User: A lone tryptophan sits in a loop of a binding site rich in methionine and phenylalanine. The site belongs to a pyridine nucleotide-disulfide oxidoreductase from a Thermoplasmata archaeon, possibly just one domain of it, and the binder is a 70-residue minibinder.

Target sequence: MVVEKKEAISIIVYDNHFDKLMMPMIVAQGALAMGWEVNIFYTFFGLQGLMRKRNPKLPGMFRFFTGMIQKKMAKQKVMSYKEFMRSNIEMGAHIWACNMSMEMMGWKKKDMFEGVKVAGVAKYLDMSADASINLAFG

Starting binder: MEEVKRLIEEAMKEVPEDPEEVRRALKTAEVIFEIFKEDADDPEAQETLEDVGKAVGVILKLIRKKKAKN

Structure prediction before any mutation:
């Protein structure tokens, strides 16, 4: 019997820069549309991407171009990061905030996007063990 | 960089008409690629371009798996 992996993607995000937060959204949208299960675990610096009131910036010198890139994306009629996040959650993506990182940073679920769930690293490992695709961004 | 462009083109040709969300995700990836390709010598931009390729490559793989299953 060869059924050890399921049609699921497991993604871990531990960087809070705009580009590193955006790629998981793109992958998730595609996977959800194709009927795959999506689990995205945010930890360390990546946890900042779950905060509704924070606006991610590009790294280093590119931080000054973040607004211009976002404006170009809007002109091309592509979704913003926050629109992608809400769309993915609505489509059934499982968005997990690392409980230890939340405690370390003093961030609370009430300040995060609606639908975000809280879990520890053990949950991430469980999701990754039988996922057909595993990705990391950070 | 040529590999990322090739993956985007392949995925765009193979994207299903329904649902439109896949096409929008690929178009977003393409916009990000076009912005960063001009600064490909910068290590941070290069890392972003590599991540775009990873994301598009995954989507293309999923499209092909769906077609083979049908």

How should I read the mutants?

Expert: Every structure and binding effect here is computed, not measured. Substitutions are always in the binder, whose second and third helices face the target. Each mutant is compared with the best design so far and replaces it only if predicted to bind better.

User: True or false: p.Leu62Met strengthens binding.

Expert: False; predicted binding is much weaker. Binder Leu62 rests against target Ala31 and that tryptophan, Trp36. The mutant has no reliable pose, but the spot may need leucine's branched shape over a flexible methionine.

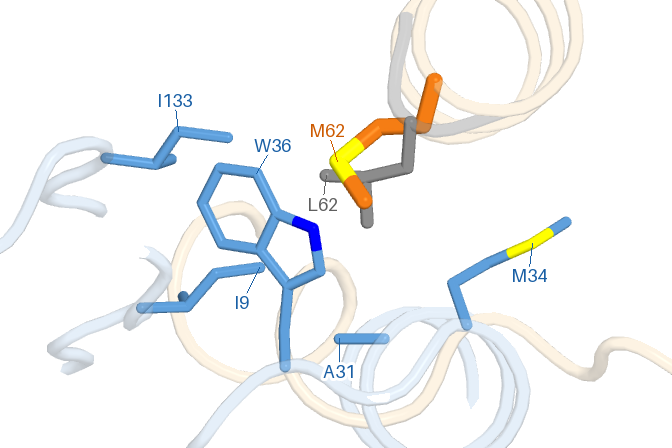
p.Leu62Met overlaid on the earlier pose near target Ala31, Met34 and Trp36, with the old side chain gray, the new one orange and target residues blue. In every panel, a dashed line is a polar contact in that particular model; some don't hold up in repeat predictions, and the text doesn't count them.

User: Would you keep or drop p.Lys27Met with p.Glu44Asp?

Expert: Drop it; predicted binding suffers badly. Binder Lys27 only grazes target Val78, while Glu44 leans on target Pro59. Aspartate might be too short there, but without a trustworthy pose neither substitution can be singled out.

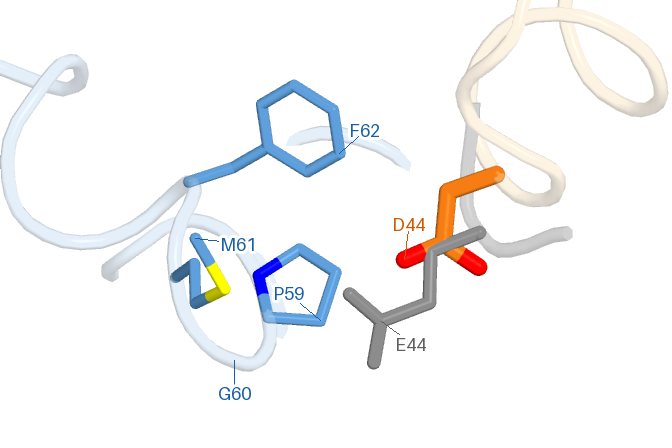
p.Glu44Asp overlaid on the earlier pose, near target Pro59 and Phe62.

User: Give a verdict on p.Val52Ile: tighter, looser or the same?

Expert: About the same, by prediction. Either side chain meets target Met23, and binder Arg24 picks up target Met79. The extra methyl seems to fit without adding much.

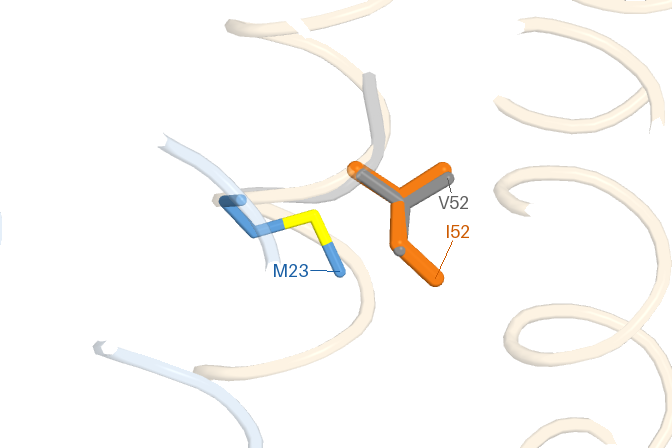
p.Val52Ile beside target Met23.

User: Does p.Ile32Val with p.Ala45Tyr help or harm?

Expert: It harms predicted binding severely. Binder Ile32 sits against target Met22 and Met23, whereas Ala45 has no steady partner. The mutant cannot be placed confidently, so lost packing and added bulk are both suspects.

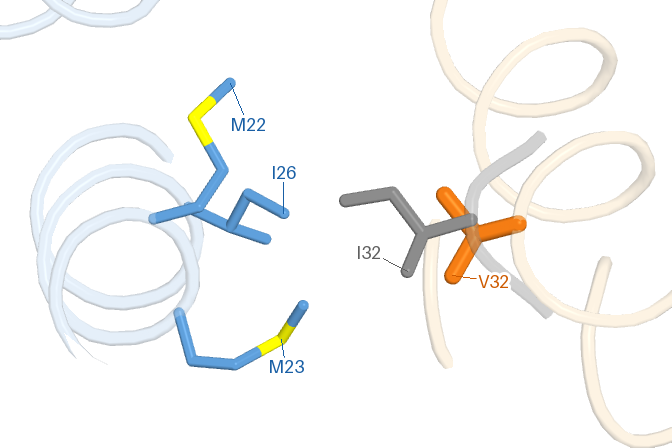
p.Ile32Val overlaid on the earlier pose, near target Met22, Met23 and Ile26.

User: True or false: p.Ala45Tyr alone strengthens binding.

Expert: False; computed binding falls sharply, again with no dependable pose. Tyrosine alone is enough for the damage, leaving p.Ile32Val unjudged. Alanine's lack of contacts need not mean there is room for a ring.

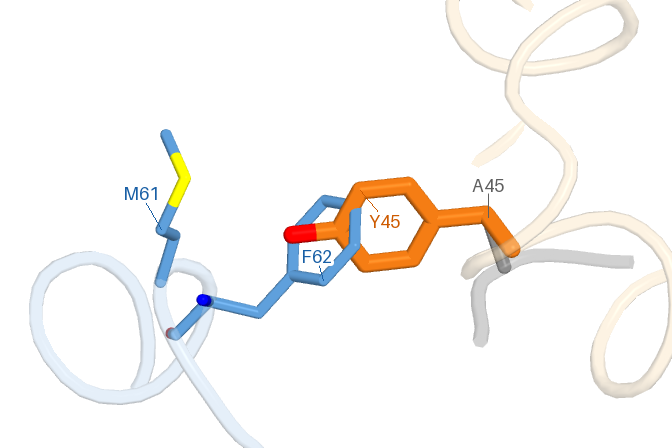
p.Ala45Tyr overlaid on the earlier pose, near target Met61 and Phe62.

User: Keep or drop p.Ala45Leu with p.Ile59Met?

Expert: Drop it; modelled binding is far weaker, and the pose is uncertain. Binder position 45 may again be crowded, but Ile59's fit against target Ile26 could also be disturbed.

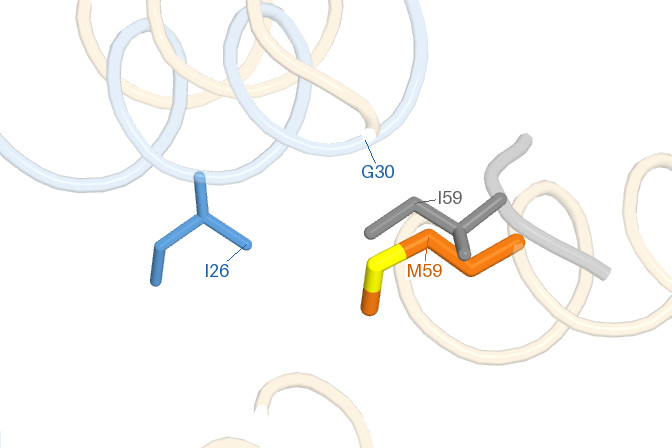
p.Ile59Met overlaid on the earlier pose, near target Ile26 and Gly30.

User: Is p.Glu44Leu tighter, looser or the same?

Expert: Tighter, the prediction says, making this the best design so far. Binder Leu44 keeps glutamate's contact with target Pro59 and adds Phe62, although binder Lys66 leaves target Met34. That nonpolar loop probably suits a hydrocarbon better than a carboxylate, which is costly to strip of water.

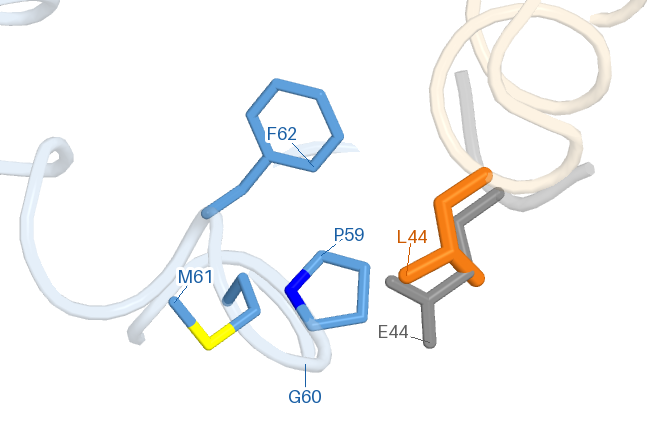
p.Glu44Leu beside target Pro59, Gly60, Met61 and Phe62.

User: Tell me plainly whether p.Arg24Glu helps or harms.

Expert: Neither, really, in the model. Binder Arg24 hydrogen-bonds to target Gln29 and touches Met79, while glutamate makes no lasting contact. Those interactions appear dispensable.

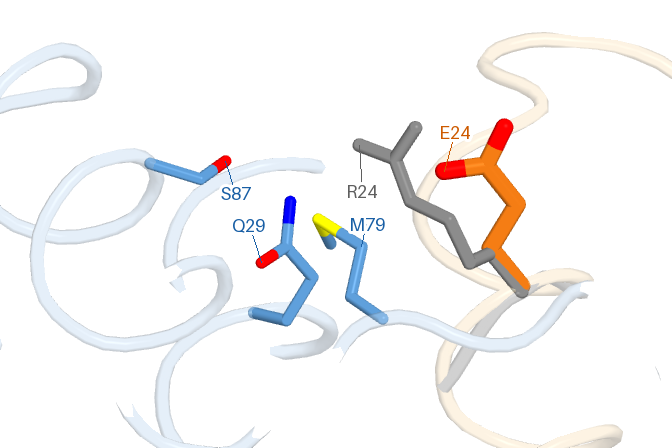
p.Arg24Glu near target Gln29, Met79 and Ser87.

User: True or false: p.Val58Phe improves binding.

Expert: False; it is predicted to weaken greatly. Binder Val58 lies against target Leu135, whereas phenylalanine reaches Ile9, Val27, Ala31 and Ile133 instead. The added contacts don't explain the loss, though the ring may be too bulky to settle comfortably.

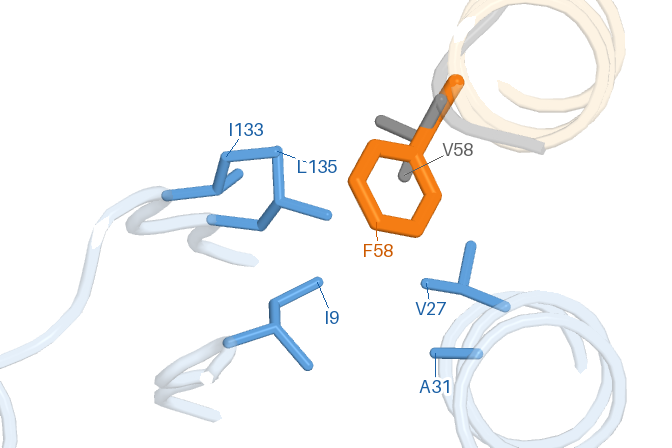
p.Val58Phe among target Ile9, Val27, Ala31, Ile133 and Leu135.

User: Would you keep p.Glu21Asp or drop it?

Expert: Either way; predicted binding hardly shifts, so glutamate stays. The shorter acid trades target Gln29 and Met91 for Ala33, apparently an even exchange.

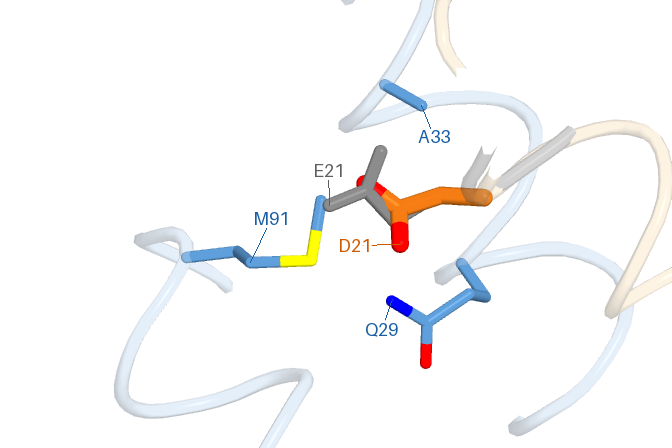
p.Glu21Asp near target Gln29, Ala33 and Met91.

User: What is the verdict on p.Ala55Gln?

Expert: Looser, as computed. Binder Ala55 just brushes target Met23, Ile26 and Val27, while glutamine presses on Met23 and Phe137. Binder Val58 and Lys66 gain contacts, but Asp51 loses target Phe137, and Lys54 loses target Leu135 and its hydrogen bond to the Ala136 backbone. A larger polar group seems to displace its neighbours in this greasy patch.

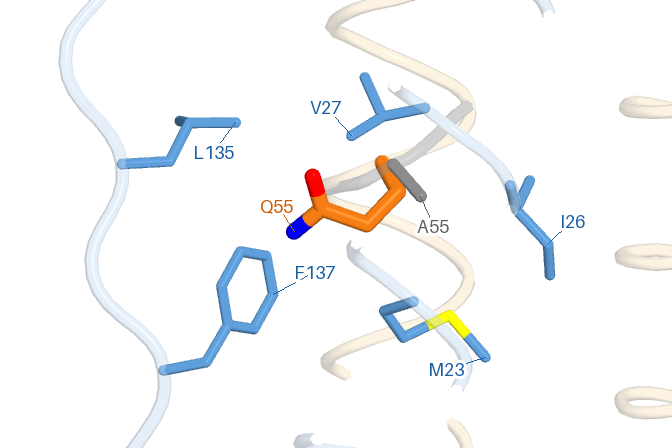
p.Ala55Gln among target Met23, Ile26, Val27, Leu135 and Phe137.

User: Does p.Phe36Trp with p.Glu47Met help or harm?

Expert: It does great harm to predicted binding. Binder Phe36 nestles among target Leu58, Phe62 and Ile69, and Glu47 forms a salt bridge with target Lys20. No credible pose emerges, so the larger ring, the lost charge or both could be responsible.

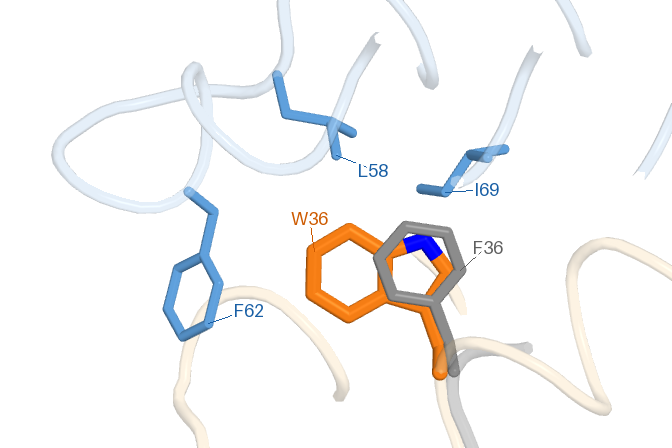
p.Phe36Trp near target Leu58, Phe62 and Ile69.

User: True or false: p.Val31Leu strengthens binding.

Expert: False; predicted binding is essentially unchanged. Both side chains touch target Met73 and Gln76, so the added length finds no new partner.

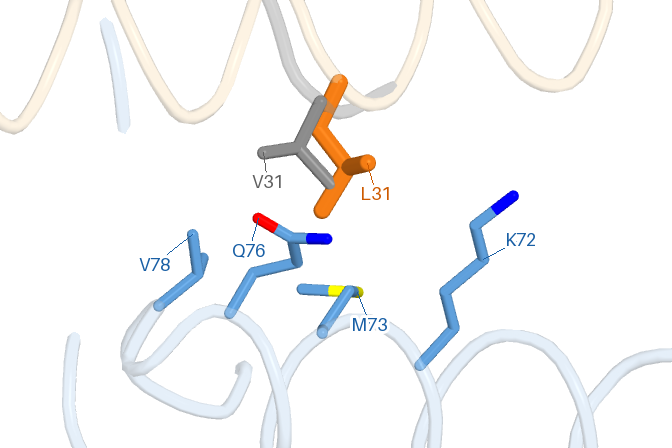
p.Val31Leu beside target Lys72, Met73, Gln76 and Val78.

User: Keep or drop p.Thr48Asn with p.Asp51Tyr?

Expert: Drop it; modelled binding suffers. Binder Asn48 still touches target Asp19 but lacks threonine's hydrogen bond. Tyr51 stays against target Lys20 and Phe137, giving up Met23 and the Lys20 salt bridge. That removes a like charge near Asp19, but binder Glu47 now sits close to it, and binder Phe36 loses target Phe62. The broken salt bridge is a plausible cause, though not an isolated one.

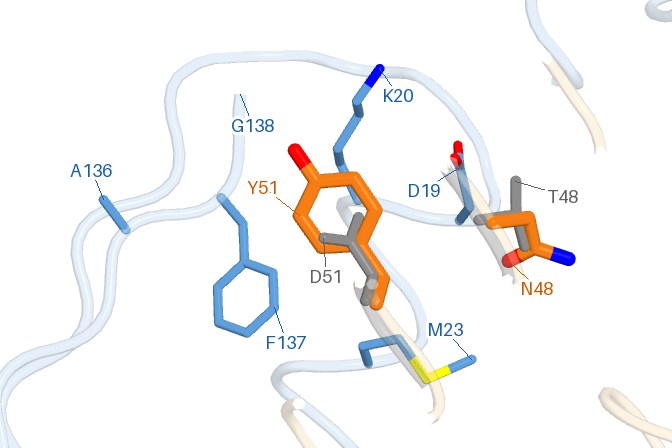
p.Asp51Tyr and p.Thr48Asn near target Asp19, Lys20, Met23 and Phe137.

User: Tighter, looser or the same for p.Thr28Leu with p.Val52Tyr?

Expert: Much looser, by prediction. Binder Leu28 keeps target Ile26 and Val78 but exchanges Phe84 for Met22 and Met73. Tyr52 extends beyond target Met23 to Ile26 and Asp19, hydrogen-bonding to the latter's backbone. Binder Ala25, Ala29 and Val31 all lose contacts, suggesting that the combined bulk pushes the second helix out of place.

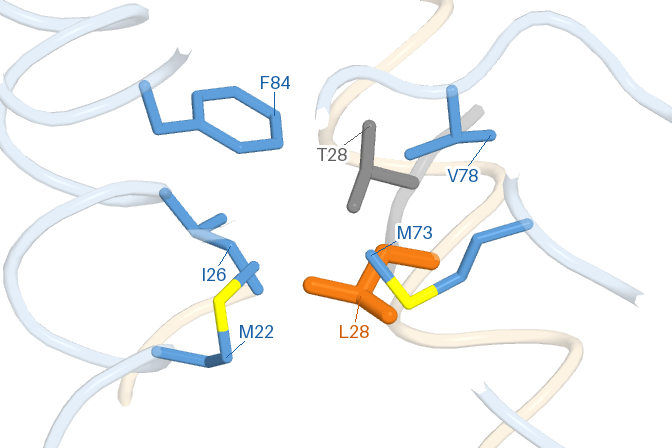
p.Thr28Leu among target Met22, Ile26, Met73, Val78 and Phe84.

User: Does p.Glu21Asn help or harm?

Expert: Neither, according to the model. Like aspartate, asparagine leaves target Gln29 and Met91 for Ala33, so charge seems unimportant here.

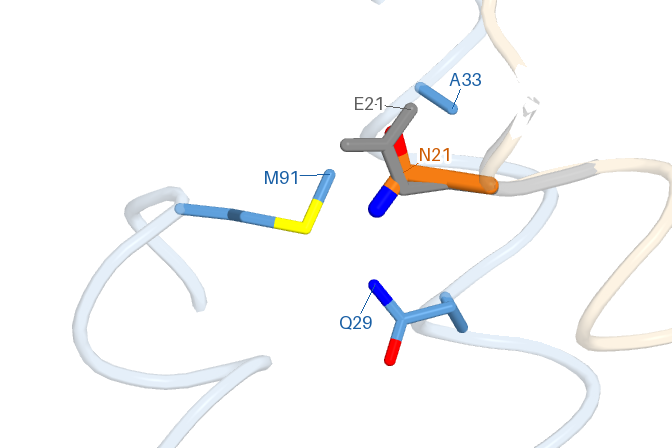
p.Glu21Asn near target Gln29, Ala33 and Met91.

User: True or false: p.Glu30Arg with p.Lys54Glu improves binding.

Expert: False; computed binding stays about level. Binder position 30 has no steady contact either way. Glu54 keeps target Leu135 but loses Phe137 and the Ala136 hydrogen bond, while binder Lys27 gains target Val78 and binder Phe36 loses target Phe62. That hydrogen bond looks optional, so its loss alone probably doesn't explain the p.Ala55Gln result.

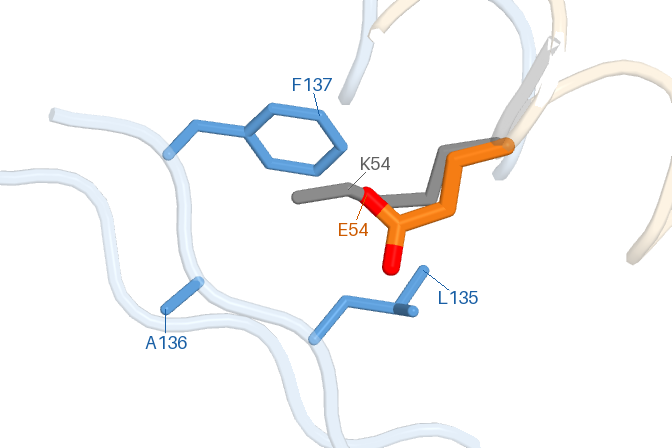
p.Lys54Glu beside target Leu135, Ala136 and Phe137.

User: Would you keep or drop p.Asp39Phe with p.Thr48Val?

Expert: Keep it; predicted binding improves, and this becomes the best design so far. Binder Phe39 replaces an acid against target Phe62, plausibly a better match for that ring. Val48 retains threonine's shape and contact with target Asp19 without the hydrogen bond, which therefore seems unnecessary. Neither substitution can take the credit alone.

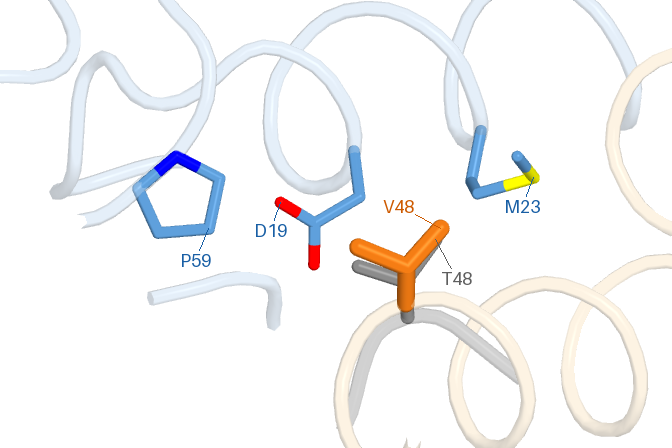
p.Thr48Val near target Asp19, Met23 and Pro59.

User: What is your verdict on p.Lys27Arg?

Expert: The same, as predicted, so lysine stays. Arginine replaces a glancing contact with target Val78 by a hydrogen bond to Gln76, which may gain little over bonding with water.

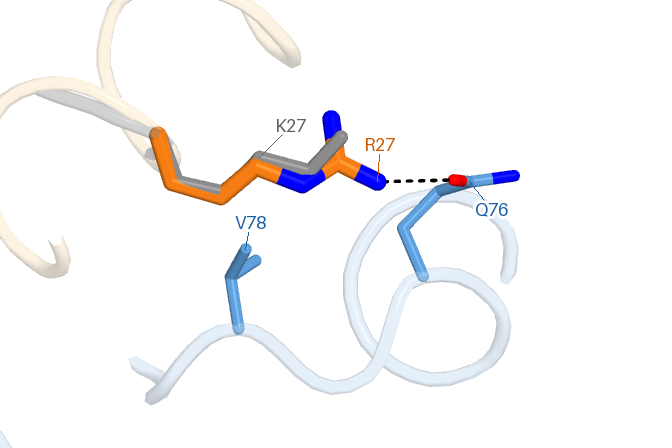
p.Lys27Arg near target Gln76 and Val78.

User: Which design is best overall?

Expert: The one carrying p.Asp39Phe, p.Glu44Leu and p.Thr48Val. It is predicted to bind far better than the start, with a confidently modelled interface.

Final binder: MEEVKRLIEEAMKEVPEDPEEVRRALKTAEVIFEIFKEFADDPLAQEVLEDVGKAVGVILKLIRKKKAKN

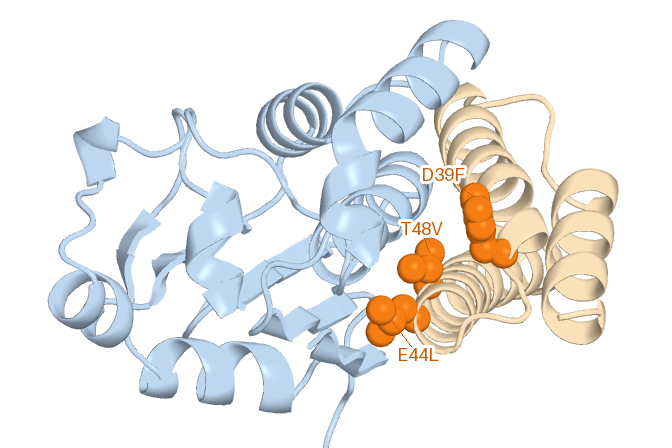
The final complex, with the target pale blue, the binder pale orange and side chains that differ from the start as orange spheres.

User: What does this target want from a binder?

Expert: The predictions favor nonpolar side chains around the target loop from Leu58 to Phe62: binder Leu44, the existing Phe36, and Phe39, whose gain comes paired with Val48. Along the target helix from Met23 to Met34, they favor retaining the aliphatic face of binder Ile32, Val52, Ile59 and Leu62, with Leu62 also against target Trp36 and Val58 against target Leu135. Binder Thr28 and the acids Glu47 and Asp51, which pair with target Lys20, seem worth preserving, although they change only in double mutants.

Binder positions 21, 24, 27, 30 and 54 tolerate the polar replacements tried, and 31 and 52 accept slightly larger aliphatic groups, all without predicted gain. The predictions argue against enlarging Ala45 or Ala55, putting a ring at 58, or using methionine at 62. They favor matching the target's nonpolar surface while keeping side chains compact where space appears tight.